The target is the arsenite efflux transporter metallochaperone ArsD from Pseudomonadota.

Target sequence: MKKLEIYDPAMCCSTGVCGPEVDPVLVQFAADLKWVAEQGVTVQRYNLGQEPQAFAANADVVKQMATGMDRLPVVLVDGEIVSAGIYLTRAQLAHKLGLA

Starting antibody Fv, numbered sequentially along each chain: VH: QVQLVQSGAEMKKPGSSVKVSCKASGGTFSNYSSDWVRQAPGQGLEWMGGIMPILGILKYAEKFQGRLTITADRATNTAYMELSSLRFEDTAIYYCARADLGLGRGLQLDYWGQGTLVTVSS VL: DIVMTQSPLSLPVTPGEPASISCRSNQSLLLSNGKSALNWYLQRPGQSPQVLIYFASKRYPGVPDRFSGSGSGTDFTLKISRVEAEDVGVYYCMQNLRYPYTFGPGTKVDIK

The two are predicted to dock like this:
């Protein structure tokens, strides 16, 4: 079973979908992660504004952040970075996870 | 070695504000968090909030939201907390603390200032 | 918020004897690297807190090896193999997995 991990920039809540002004990219991404989980993928999401220790515990994520904060979100599949600095589309997530 | 030196004790009236400084020596501000922890007389430790400027993190415990402001001055390696609308129950020792961000450590609060007693009385 | 509890809250000790302090969280403190975001502090009388243990079991540099931490997830223990007079004070566990950071209520260790 594949594991998908997302290390998000600092956000007011776990999805970034909070308050009256909501980024449509984050709304779509939250829905896409729900779809990924329904495919049997383990999905784990970390918010820098809430869980900085999770970031510090991952040396590869720390290296990305040292380059710049625009390297968030960092996305890992089975512990390997597959993207940084962008929110992947559903099709891109499916491809990185080996889903048809 | 990092040393944290805090500003001196404060006597304040209810409804006023207090600003406590915390100057670091022996390190750079960009490599550390600046956290604030208080301890009321005879009580345990209470985390109030913290700032990690390099990571874009500024967080307050909910009970202090709206009254607490944490700032940092990188040029002087000094962090500040300001607590407004003071109440009698804000009487406490206020500690600044820092975590080393760059050593593969667990963001534990490595270094602590000497504490600043803030007494709120009429 | 993650709630931390400690047991016992008061621990009278005899110098030279072992001591053990329990800490429990209401949520798992486990990290992706298999370590737990759990720290131990000692506050000696009239002093600022000082860190003893991080990642549940790692001694901070300069901490005597009579102090050891163990446990994972939700249940943690601090042990002092042979208590010395300078070990008197209040011991706090603290989680730093997620904000707000929270401390246990403390365990006061004192000489009988």

All structures and binding changes here are computed predictions, not measurements.

Does VH S34T + VH L55Y reduce predicted binding to the target? No, it increases it, and this candidate becomes the current lead. In CDR-H2, VH L55 only grazes target L48, M65 and M69, whereas tyrosine packs against all three. VL S32 and N33 also gain hydrogen bonds, to target Y7 and the A57 backbone. The larger ring plausibly covers the hydrophobic patch better, although VH T34, which makes no steady contact, may contribute indirectly.

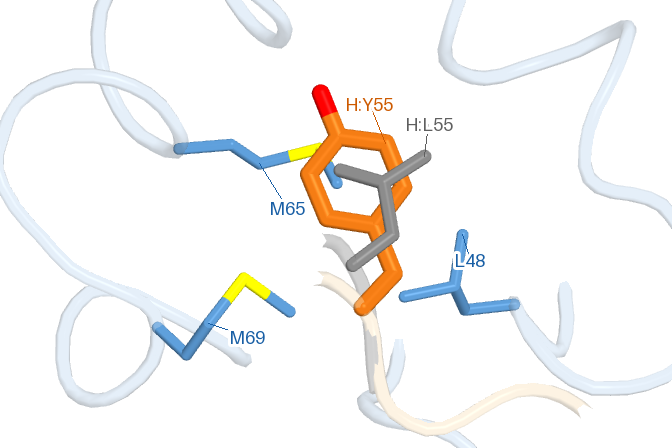
VH L55Y beside target L48, M65 and M69, with the old side chain gray, the new one orange and target residues blue. Each close-up shows one of several predicted models, with close polar atoms joined by dashes; the text goes by what most predictions agree on, which may be fewer bonds.

Would you expect VH Y55L + VL F55I to destabilise the complex? Yes, it is likely destabilised. In the current lead, VH Y55 covers the hydrophobic patch and VL F55, in CDR-L2, rests on target A57. Losing either flat ring could loosen the packing, but the candidate has no reliable pose to show which matters.

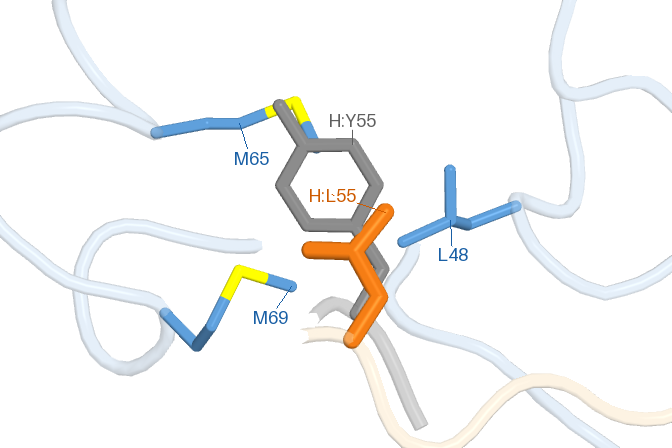
VH Y55L overlaid on the earlier pose, with target L48, M65 and M69.

Is VH Y55H + VL N96Y predicted to be the better binder? No, it is predicted worse, and its placement is uncertain. Histidine is smaller and more polar than tyrosine, perhaps a poor match for target L48, M65 and M69. In CDR-L3, tyrosine may also be too bulky where VL N96 fits against target Q53.

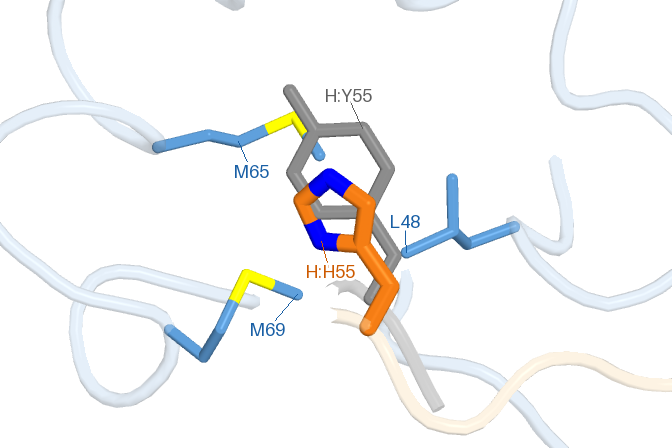
VH Y55H overlaid on the earlier pose, with target L48, M65 and M69.

Would VH K59T likely compromise the hold on the target? Unlikely; the hold probably stays the same, and the lead keeps its lysine. That CDR-H2 residue only brushes target G49 and Q50, and threonine still brushes G49. Contacts elsewhere come and go, but the positive charge seems dispensable.

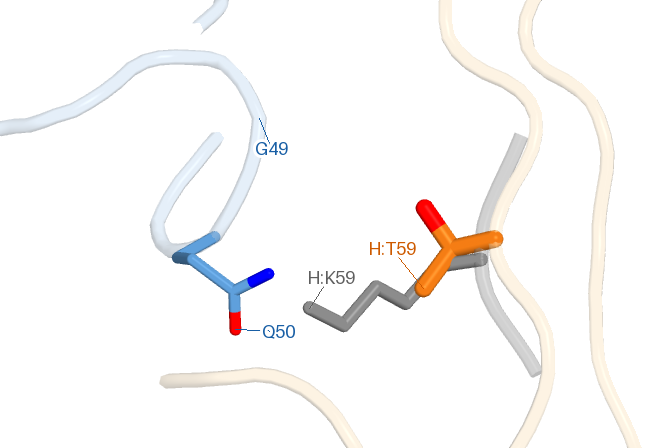
VH K59T beside target G49 and Q50.

Does VL S32T + VL Y99F reduce predicted binding? No, it holds, and the lead is unchanged. VL F99 preserves the tyrosine's packing on target G49, Q50 and P52 and the backbone hydrogen bonds with Q50, suggesting that the hydroxyl adds little. In CDR-L1, VL T32 trades serine's hydrogen bonds to target E5 and Y7 for packing on Y46.

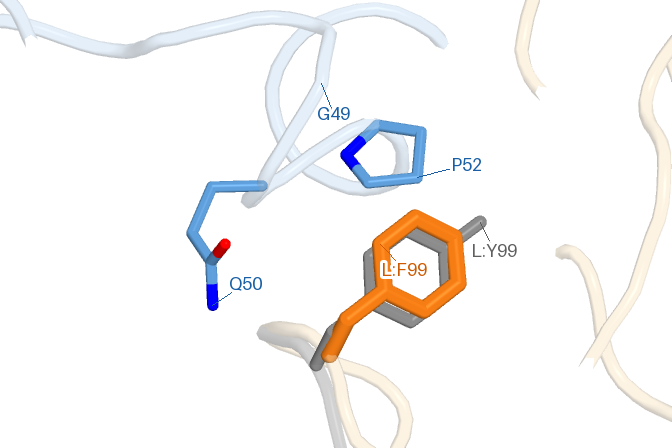
VL Y99F beside target G49, Q50 and P52.

Would you expect VL R98K + VL Y101R to destabilise the complex? Yes, it is likely much less stable, with no dependable pose. VL R98 forms a salt bridge with target E51, and lysine keeps the charge but may miss the geometry. VL Y101 has little contact with target P52, yet replacing its ring with a charge could disturb CDR-L3.

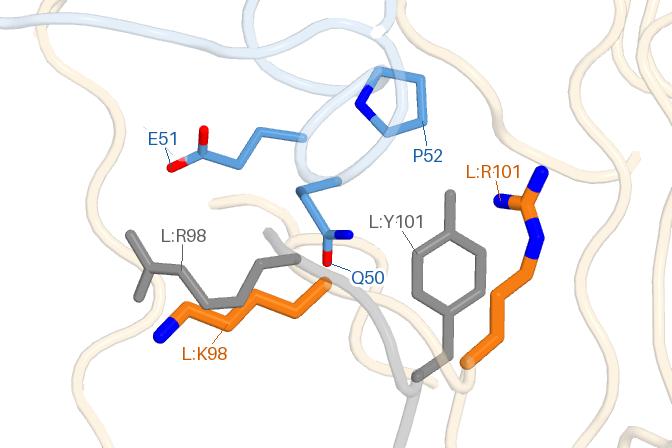
VL R98K + VL Y101R beside target Q50, E51 and P52.

Is VH I57A + VL R98E predicted to bind better? No, it is predicted worse, and cannot be placed with confidence. Alanine removes most of the side chain that packs on target L48, while glutamate puts a negative charge where arginine pairs with target E51. Lost packing, repulsion or both could be responsible.

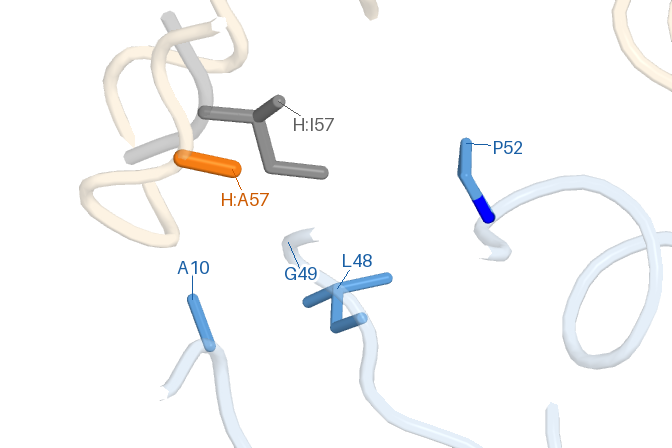
VH I57A beside target A10, L48, G49 and P52.

Would VH G106P + VL S32K likely compromise the hold? Yes, it probably weakens, and the pose becomes uncertain. VH G106 lies lightly against target Q53 and A56, where proline would restrict the CDR-H3 backbone and remove a hydrogen-bond donor. Lysine might pair with target E5, but may be too long for the spot where VL S32 bonds to E5 and Y7.

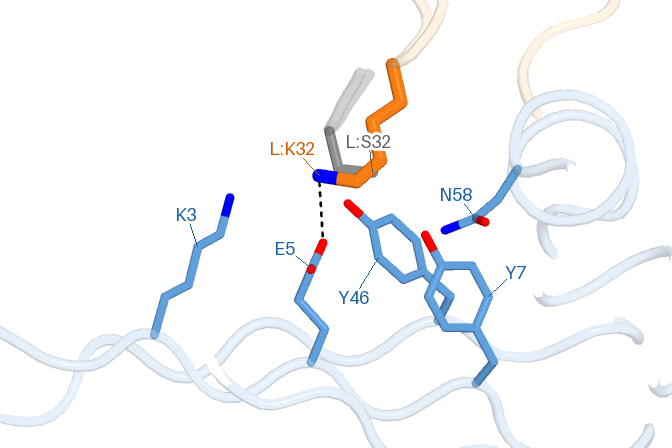
VL S32K beside target K3, E5, Y7, Y46 and N58.

Does VH I54V reduce predicted binding? No, it stays about level, so the mutation is not kept. Both side chains only skim target M69 from CDR-H2. Despite some reshuffled contacts elsewhere, losing one carbon at the rim appears to matter little.

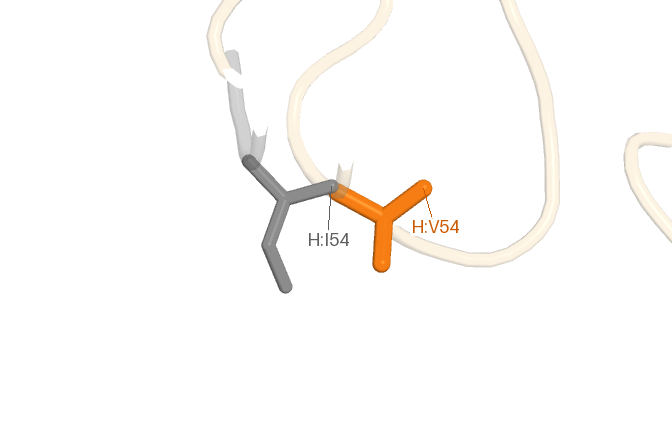
VH I54V, with no target residue near enough to draw.

Would you expect VH L107G + VL N33L to destabilise the complex? Yes, a large loss of stability is predicted, with no trustworthy pose. VH L107 packs on target P52, Q53 and A56, and glycine leaves nothing to fill that space. Leucine, in turn, cannot reproduce the side-chain hydrogen bond from VL N33 to the target A57 backbone. Their separate costs are unknown.

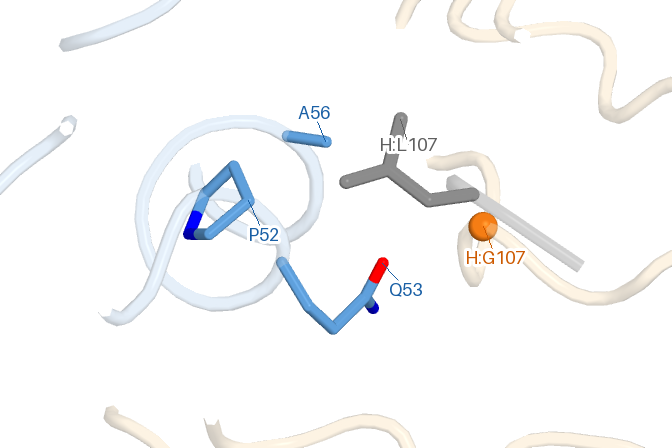
VH L107G beside target P52, Q53 and A56.

Is VH L107E + VL F55I predicted to be the better binder? No, it is predicted worse, again without a clear pose. Glutamate brings a charge to the largely nonpolar spot between target P52 and A56, and isoleucine removes the ring over A57. Both candidates containing VL F55I fall behind, but neither isolates it.

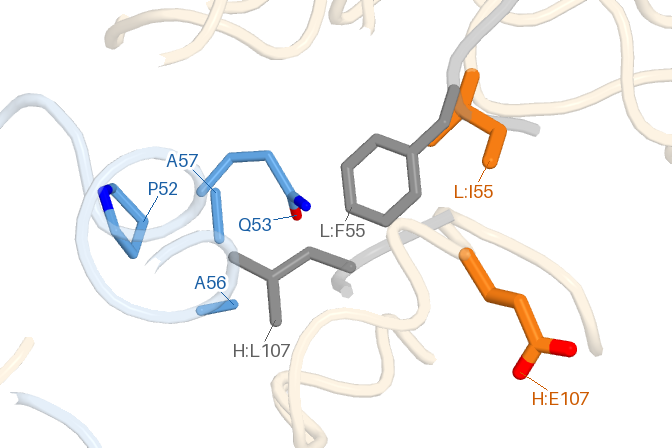
VH L107E + VL F55I beside target P52, Q53, A56 and A57.

Would VL F55H + VL N96H likely compromise the hold? Yes, probably severely, and no convincing pose emerges. One histidine offers target A57 a more polar ring, while the other may crowd target Q53, where asparagine fits. Either could upset the fit along this helix.

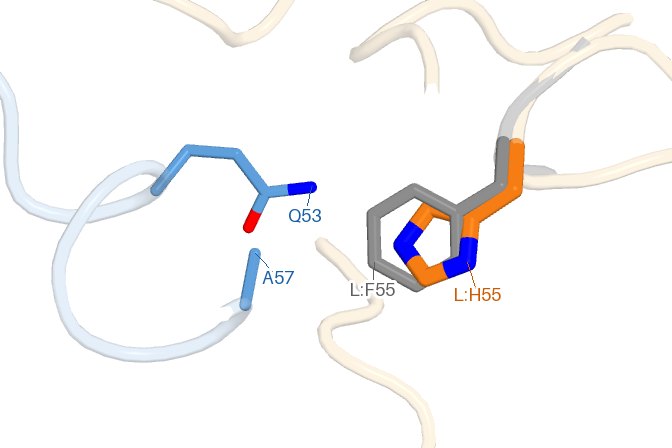
VL F55H overlaid on the earlier pose, with target Q53 and A57.

Does VH L103P + VL S36N reduce predicted binding? No, it increases it greatly, and this candidate becomes the current lead. Neither original residue touches the target steadily; VH P103 just reaches target V62, and VL N36 still makes no steady contact. Elsewhere, VL L31 now packs on target Y46, and VL S32 gains backbone hydrogen bonds with K3 and Y46. Proline may steady CDR-H3, or asparagine may reposition CDR-L1, so the credit stays with the pair.

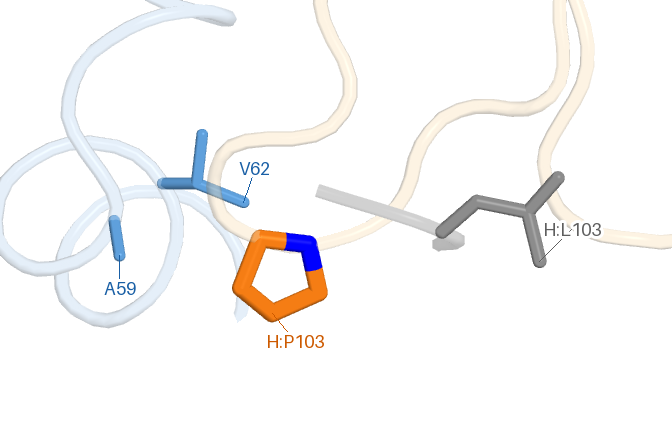
VH L103P beside target A59 and V62, with the old binder overlaid on the new pose.

Would you expect VH I57F + VL L97M to destabilise the complex? Yes, it is likely far less stable, and its pose is unresolved. VH I57 packs on target L48, where a rigid ring may not fit. VL L97 only grazes target Q50 and E51, though methionine could shift its CDR-L3 neighbours.

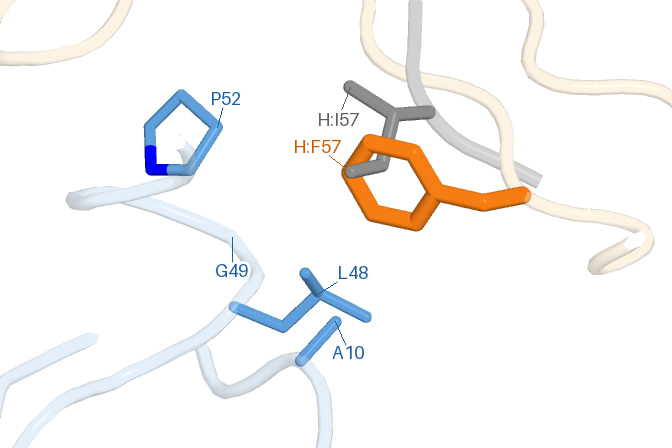
VH I57F beside target A10, L48, G49 and P52.

Is VH I54T predicted to be the better binder? Yes, it is predicted better and is carried forward. In the current lead, isoleucine has no steady target contact, and threonine only brushes target M69, so the contacts do not explain the gain. Since the similarly sized valine made little difference in an earlier lead, the hydroxyl may be what helps.

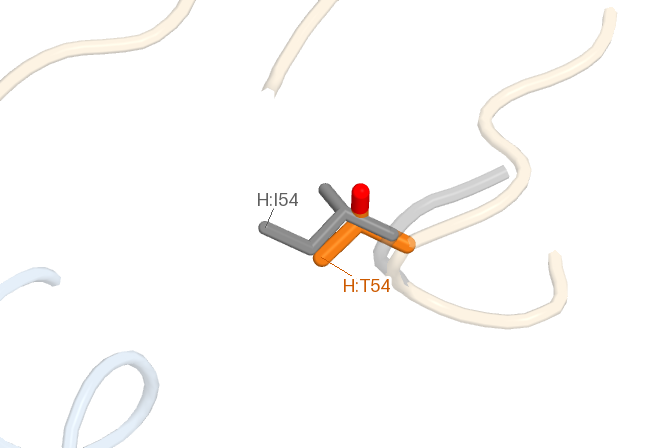
VH I54T, with no target residue near enough to draw.

The best design overall combines VH S34T + I54T + L55Y + L103P with VL S36N. It is predicted to bind far better than the starting antibody, with a confidently modelled interface.

Final sequence: VH: QVQLVQSGAEMKKPGSSVKVSCKASGGTFSNYSTDWVRQAPGQGLEWMGGIMPTYGILKYAEKFQGRLTITADRATNTAYMELSSLRFEDTAIYYCARADLGPGRGLQLDYWGQGTLVTVSS VL: DIVMTQSPLSLPVTPGEPASISCRSNQSLLLSNGKNALNWYLQRPGQSPQVLIYFASKRYPGVPDRFSGSGSGTDFTLKISRVEAEDVGVYYCMQNLRYPYTFGPGTKVDIK

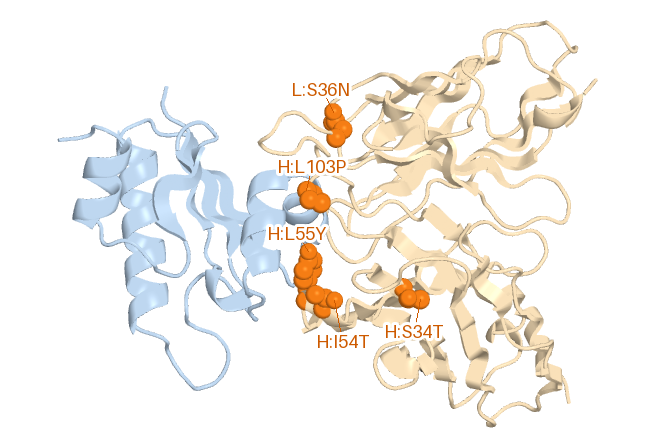
The whole final complex, with the target pale blue, the binder pale orange and side chains that differ from the start as orange spheres.

Against ArsD, the predictions favor hydrophobic packing: a large aromatic at VH 55 over target L48, M65 and M69, isoleucine at VH 57 against L48 and P52, and leucine at VH 107 against P52, Q53 and A56. Rings suit VL 55, over target A57, and VL 99, along G49 to P52, where phenylalanine also appears to serve.

They favor polar partners around that packing: VL R98 for target E51, VL N96 for Q53, VL N33 for the A57 backbone, and a small hydroxyl-bearing residue at VL 32 beside E5, Y7 and Y46. In the final model, VH P103 packs on target A59 and K63, while the backbone of VH G104 to G106 bonds with A56. Keep that proline together with VL N36, and threonine at VH 54.

The changes to avoid, all inferred from paired mutations, are losing the large rings at VH 55 and VL 55, shrinking or enlarging VH I57, stripping or charging VH L107, replacing VL R98, adding bulk at VL 96 or a long side chain at VL 32, and putting proline at VH 106.